Fitting a nanobody to a DUF2442 domain

The site on this DUF2442 domain-containing protein from Campylobacterales poses a mixed chemical problem. Across its strands and the neighboring helix and loops, aromatic rings lie among charged side chains and polar backbone groups. A binder has to cover the oily parts without leaving the polar ones short of partners.

Target sequence: MNTLKSRELIQSVGFGNDKMYIEFNNNRVLTVPYSYTKKLANASLNDLKDYRLIANGMGIHFEKIDEDISIDGIIRDFGNETKRINISVSTSFLDLADQYAKEHNMSHSALLQKATMEYINLGRAKALK

Starting nanobody: QVQLQESGGGLVQAGGSLRLSCAASGRTSSLQAAGWFRQAPGKEREFVATIRWSDGSTYYTDSVKGRFTISRDNAKNTVYLQMNSLKPDDTAVYYCAAIEIWMRALYNEDLANYWGQGTQVTVSS

Modelled complex:
Amino acid sequence: MNTLKSRELIQSVGFGNDKMYIEFNNNRVLTVPYSYTKKLANASLNDLKDYRLIANGMGIHFEKIDEDISIDGIIRDFGNETKRINISVSTSFLDLADQYAKEHNMSHSALLQKATMEYINLGRAKALK
Amino acid sequence: QVQLQESGGGLVQAGGSLRLSCAASGRTSSLQAAGWFRQAPGKEREFVATIRWSDGSTYYTDSVKGRFTISRDNAKNTVYLQMNSLKPDDTAVYYCAAIEIWMRALYNEDLANYWGQGTQVTVSS
Repeated sequence: MNTLKSRELIQSVGFGNDKMYIEFNNNRVLTVPYSYTKKLANASLNDLKDYRLIANGMGIHFEKIDEDISIDGIIRDFGNETKRINISVSTSFLDLADQYAKEHNMSHSALLQKATMEYINLGRAKALK
Repeated sequence: QVQLQESGGGLVQAGGSLRLSCAASGRTSSLQAAGWFRQAPGKEREFVATIRWSDGSTYYTDSVKGRFTISRDNAKNTVYLQMNSLKPDDTAVYYCAAIEIWMRALYNEDLANYWGQGTQVTVSS
């Protein structure tokens, strides 16, 4: 259980959909929105593409915007932690969701996550047909 | 919204050649890369080749290096896979994929945004 056995290291970074996609050496992917820092939010794709990994994947350096982002910061802020979000939904949707959640002893968060994952998986299954 | 239309699959004898095409239509300005994946019966889908839209850089899985060539016609938004020196082990359904995420190197299939329906390639001995 030392840190080297469990330590994830960044092996590559992708960019698209206003996010960075951080791929770790265990093939896990975390997304980091460009709003994470002012410099990322103002960067173009060309600015970001010239990144380099520092300290064998412990961080990312963006030369053109003079920005460093640490693996510890990424994991702390976007790892397995839950996040609160605000969404707007119709009152009829909310009433239906409330009723279903109560009937099945679920939280709203659990219902949303489960339903969203099932929708995504259905879409992937149809694409493979 | 991007649609992919594949063509060029079929039956070919070992040692032969085949050229696959994948035409992209719709909102193609968001694409960063496209490529080919394949799935043999009873096996997991595997990466074959990708080409980056911006600079034409290409990436191949080891088993096809020197035999397969991925290329792109910028004007037609079409990606090609030229498959030479085909072997029975190349028999699979070949899928075109389009990717909205820029990556420096090998593309993870989980990051592909759009998929074709697949085209069968069968290499007889």

Numbering is sequential along each chain and follows no antibody scheme. Target residues are labelled as such, and all others belong to the nanobody, which initially meets the site through its CDR3 loop. Each mutant is compared with the parent sequence, the best design up to that point. All structures and outcomes here come from a prediction model, and real binding may differ.

1. Problem: What does Q32F+W102Q do? Q32 in CDR1 has no stable target contact, while W102 in CDR3 rests against target F15 and K49 and forms a backbone-to-backbone hydrogen bond with that F15. Solution: The mutant underperforms in silico and is dropped. The model cannot place it reliably. Glutamine keeps the backbone groups but lacks tryptophan's broad ring, a plausible cause, although Q32F may contribute.

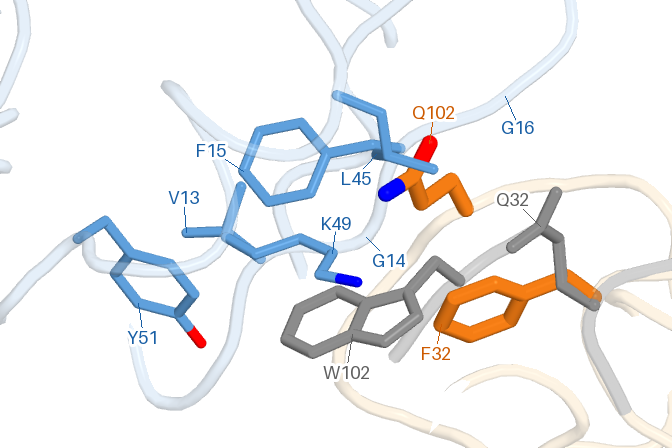
W102Q+Q32F laid onto the parent's pose near target F15 and K49, with old side chains in gray, new ones in orange and target residues in blue. In every panel, a dashed line is a polar contact in that particular model; the discussion ignores those that don't recur across predictions.

2. Problem: R104 in CDR3 lies against target Y51 and hydrogen-bonds to the backbone of target K49 and Y51. How does R104Y fare? Solution: It is predicted to be neutral, so the parent stays. Tyrosine still meets target Y51 and bonds to the target K49 backbone. Meanwhile, I101 reaches target G16, and N108 bonds to the target N27 backbone. A positive charge appears dispensable here.

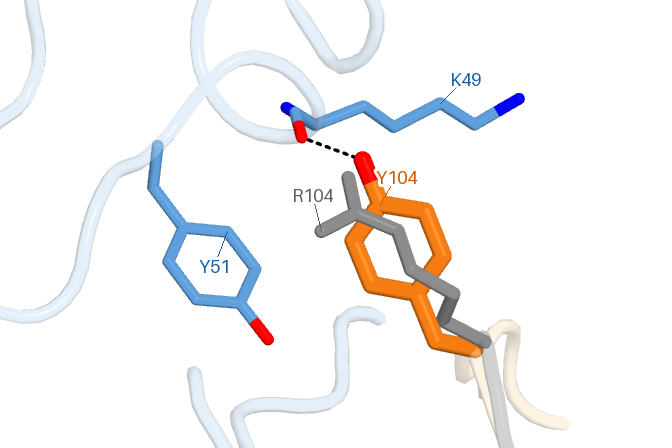
R104Y beside target K49 and Y51, with the parent laid onto the new pose.

3. Problem: What follows when R104K puts lysine in place of the same arginine, the partner of target K49 and Y51? Solution: The mutation is predicted to be tolerated, without an advantage, and is not kept. Lysine retains the packing and backbone bond at target Y51. Arginine, tyrosine and lysine can all donate a hydrogen bond from a long side chain, which may be why they perform alike.

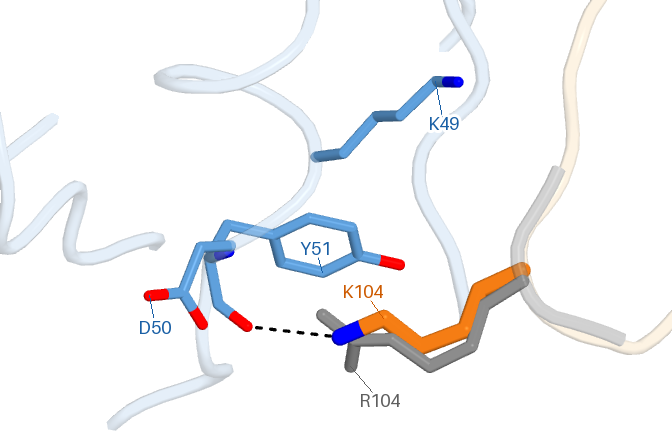
R104K with target K49, D50 and Y51.

4. Problem: In CDR3, N108 hydrogen-bonds to target E23, and L111 leans on target Y21. What is the effect of N108Y+L111K? Solution: The pair is predicted to be deleterious and is discarded. No dependable binding geometry emerges. Tyrosine may be too bulky to replace asparagine, or lysine may bring charge to a nonpolar contact, but the two effects cannot be separated.

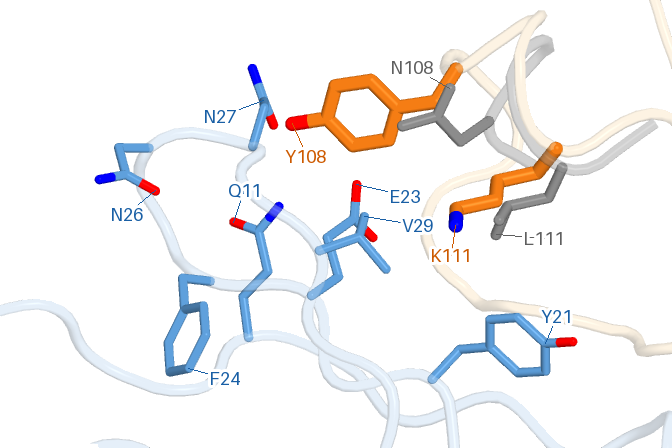
N108Y+L111K laid onto the parent's pose, near target Y21, E23, N27 and V29.

5. Problem: I101 in CDR3 covers target G14, F15 and Y21. What happens with I101V, which is one carbon smaller? Solution: The mutant performs on a par with the parent in silico, and isoleucine stays. Valine reaches the same residues, and M103 adds contact with target V13. Both isoleucine and valine are nonpolar and branch next to the backbone, which probably suits this surface.

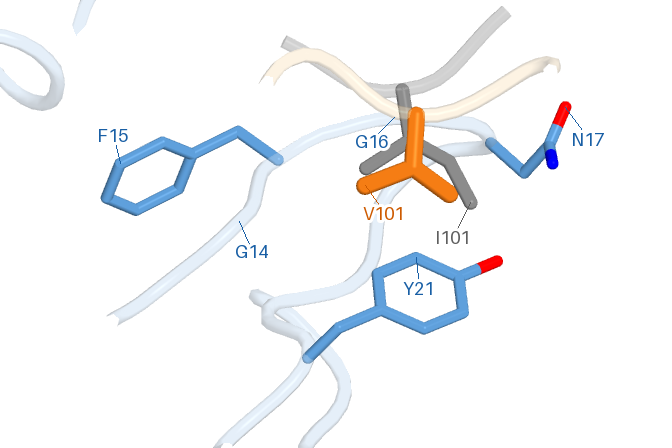
I101V among target G14, F15 and Y21.

6. Problem: How does I99S+E100T change matters? In CDR3, I99 makes no lasting target contact, and E100 only grazes target F15, G16 and N17. Solution: This mutant outperforms in silico and becomes the parent. S99 stays off the target, T100 brushes target N17, and N108 gains a hydrogen bond to the target N27 backbone. Smaller, uncharged side chains may let the loop settle better, though neither mutation can be credited alone.

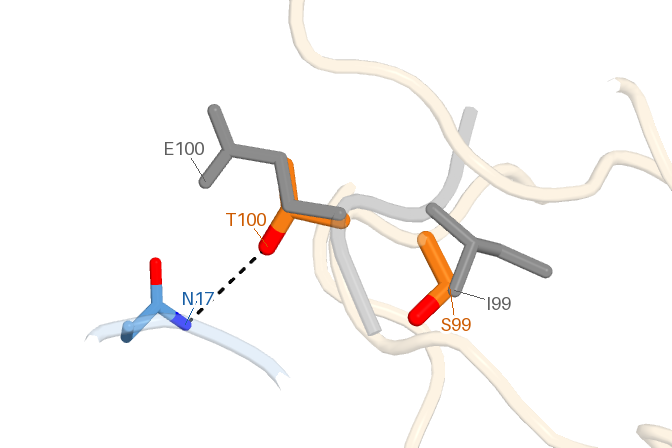
E100T+I99S, shown with target N17.

7. Problem: In this parent, R104 sits against target Y51 and bonds to its backbone, while L111 contacts target Y21 and V29. What comes of R104F+L111A? Solution: The combination is predicted to be severely damaging and is rejected. Its position on the target is uncertain. Phenylalanine lacks the hydroxyl of the tolerated tyrosine, and alanine offers little of leucine's surface, so either loss could be responsible.

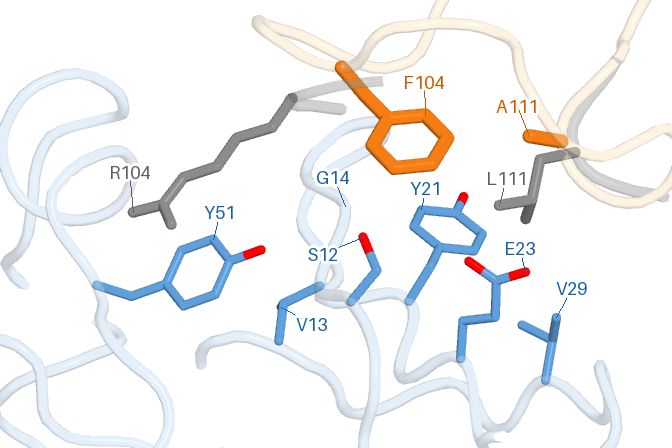
R104F+L111A laid onto the parent's pose, near target Y21, V29 and Y51.

8. Problem: I101 lies over target G14, F15 and Y21, and D110 in CDR3 skims target N27. How does I101E+D110A compare? Solution: It underperforms by a wide margin in silico and is set aside, with no reliable model of the complex. Burying a carboxylate on a largely nonpolar patch is the likely cost, although losing D110 could also matter.

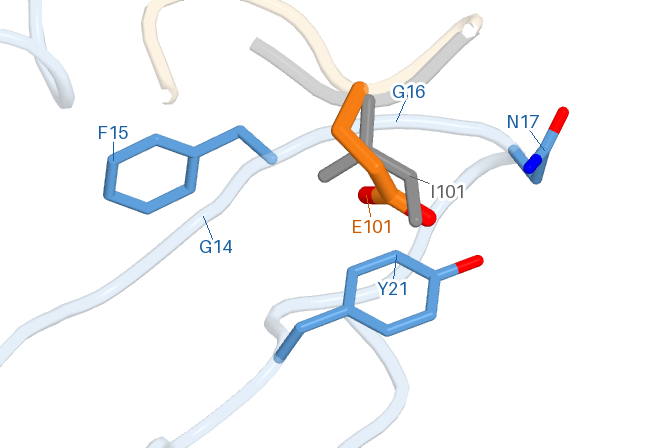
I101E laid onto the parent's pose at target G14, F15 and Y21.

9. Problem: What is expected of T100R+R104L, given that T100 lightly touches target N17 and R104 engages the ring and backbone of target Y51? Solution: The mutations are predicted to be strongly deleterious, leaving the parent unchanged. The model finds no convincing placement. Leucine's side chain cannot donate a hydrogen bond, and arginine may crowd position 100, so the cause remains ambiguous.

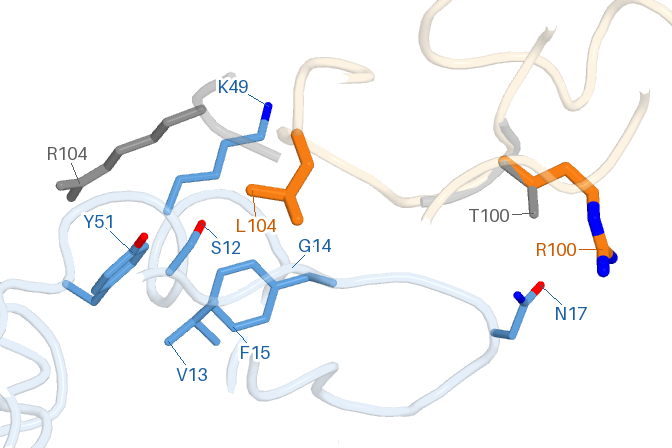
R104L+T100R laid onto the parent's pose, near target N17, K49 and Y51.

10. Problem: Neither W53 in CDR2 nor A112 in CDR3 is in stable contact with the target. What does W53L+A112F do? Solution: It is predicted to be highly beneficial and becomes the parent. Both new residues remain off the target, while M103 gains contact with target S12. The contacts hardly explain so large a change. Better support for CDR3 is one possibility, from either mutation or both.

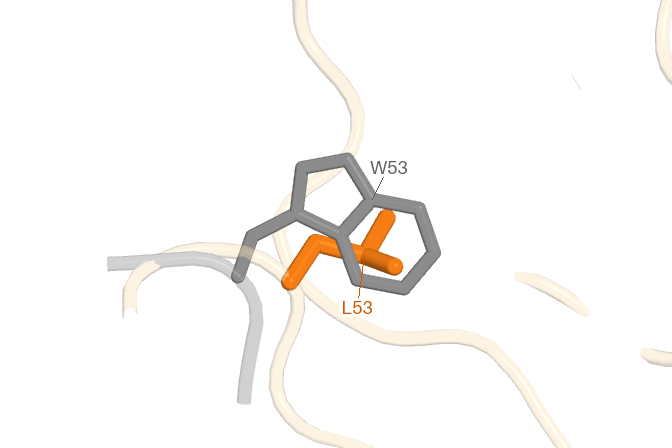
W53L, with no target residue near enough to be drawn.

11. Problem: I101 now meets target G14 and Y21, and Y107 in CDR3 grazes target Q11 and E23. What results from I101L+Y107F? Solution: The mutant greatly underperforms in silico and is not retained. L101 touches target F15, G16 and Y21, F107 has no lasting contact, and M103 loses target S12 and V13. Leucine branches farther from the backbone and may shift the loop, though Y107F could share the blame.

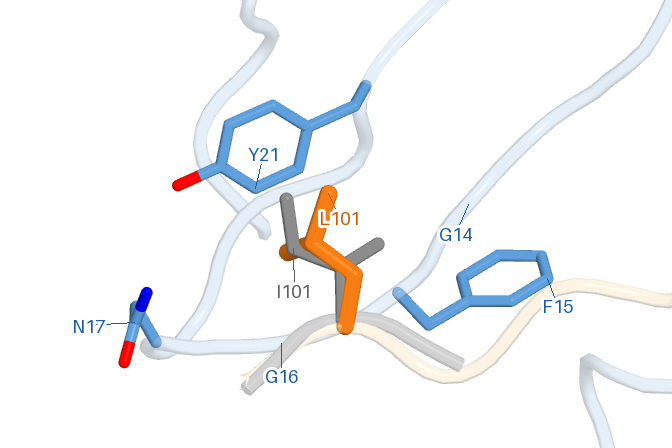
I101L with target G14, F15, G16 and Y21.

12. Problem: How does I101F+Y107L fare, replacing the same isoleucine at target G14 and Y21 and the same tyrosine near target Q11 and E23? Solution: This pair is predicted to be very damaging and is dropped. No trustworthy arrangement of the complex appears. A phenyl ring may be too large where isoleucine and valine fit, but the effect of Y107L is not isolated.

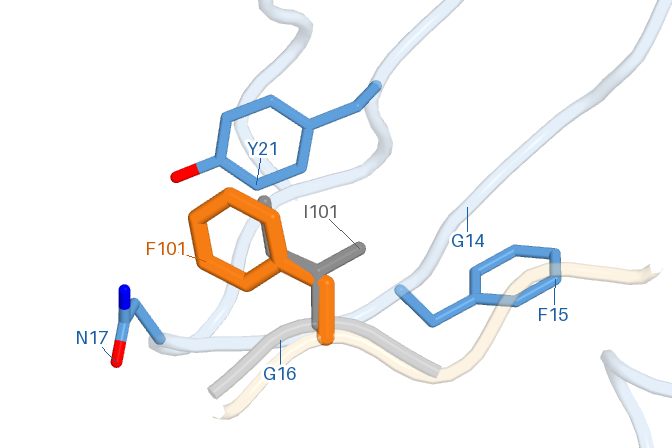
I101F near target G14, F15 and Y21.

13. Problem: What does Y107R do alone, at this position of faint contact with target Q11 and E23? Solution: It is predicted to be advantageous and joins the parent sequence. R107 forms no steady target contact, so the contacts leave the gain unexplained. Arginine may favor solvent exposure or feel a distant attraction to target E23, but no salt bridge is seen.

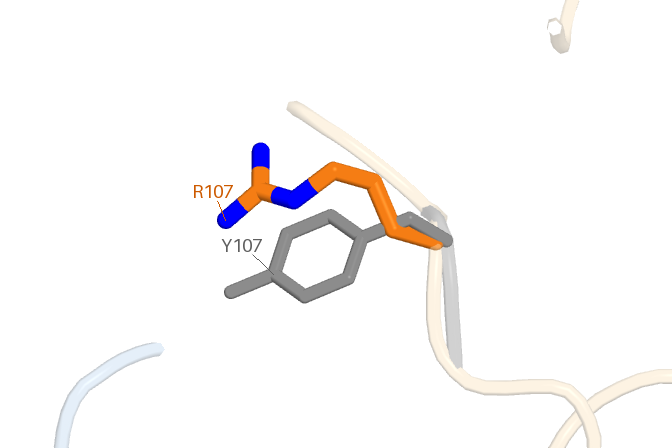
Y107R with the parent laid onto the new pose and no target residue within drawing range.

14. Problem: T100 now hydrogen-bonds to target N17, and L111 rests on target Y21 and V29. What is the outcome of T100V+L111F? Solution: The mutant falls far below the parent in silico and is discarded. V100 merely brushes target F15, G16 and N17, while F111 contacts target Y21, E23 and V29. Valine resembles threonine in shape but lacks its hydroxyl. That loss, or a bulky ring beside the acidic target E23, may account for the decline.

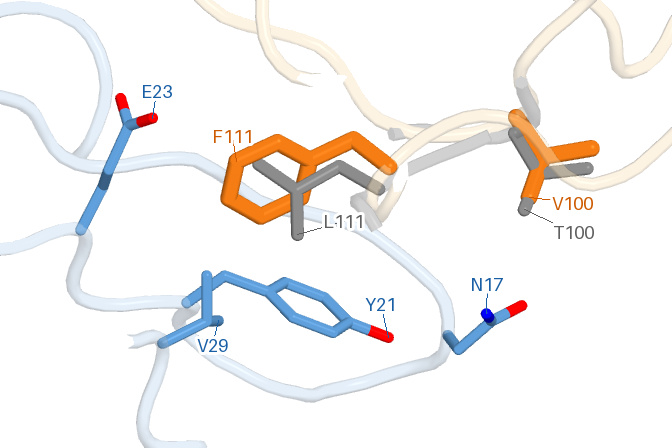
L111F+T100V with target N17, Y21, E23 and V29.

15. Problem: R104 lies on target Y51 and bonds to the backbone of target K49 and Y51, while N108 bonds to target E23 and the target N27 backbone. What does R104L+N108V do? Solution: It is predicted to be strongly deleterious, and the parent stands. L104 only skims target S12 and Y51, V108 sits against target E23 and V29, and M103 loses target S12. Nonpolar contact apparently cannot replace the hydrogen bonds, though each mutation's share is unknown.

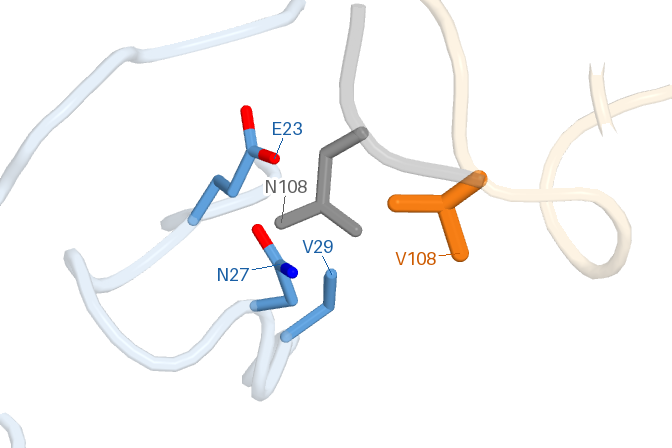
N108V beside target E23, N27 and V29.

The best design carries W53L+I99S+E100T+Y107R+A112F. It far outperforms the starting nanobody in silico, and its interface is modelled with confidence.

Final sequence: QVQLQESGGGLVQAGGSLRLSCAASGRTSSLQAAGWFRQAPGKEREFVATIRLSDGSTYYTDSVKGRFTISRDNAKNTVYLQMNSLKPDDTAVYYCAASTIWMRALRNEDLFNYWGQGTQVTVSS

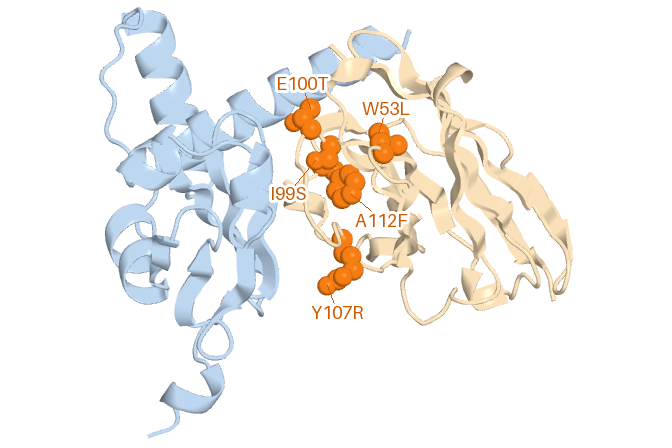
The whole final complex, with the target in pale blue, the nanobody in pale orange and side chains that differ from the start as orange spheres.

For this target, the predictions favor a CDR3 with a nonpolar center flanked by hydrogen bonds. Position 101 suits a compact isoleucine or valine over target G14 and Y21. W102 pairs with the backbone of target F15 and rests against target F15 and K49. M103 covers target S12, V13 and G14, and L111 covers target Y21 and V29.

Around that center, the predictions favor T100 bonding to target N17, and N108 bonding to target E23 and the target N27 backbone. Position 104 appears to need a long hydrogen-bond donor at target K49 or Y51, whether arginine, lysine or tyrosine. Positions with little or no target contact also deserve attention, since every retained mutation arose at one.

The models argue against purely nonpolar side chains at 100, 104 and 108, against glutamate, leucine or phenylalanine at 101, and against replacing W102 or L111. These cautions all come from paired mutations, so each is an inference about its position.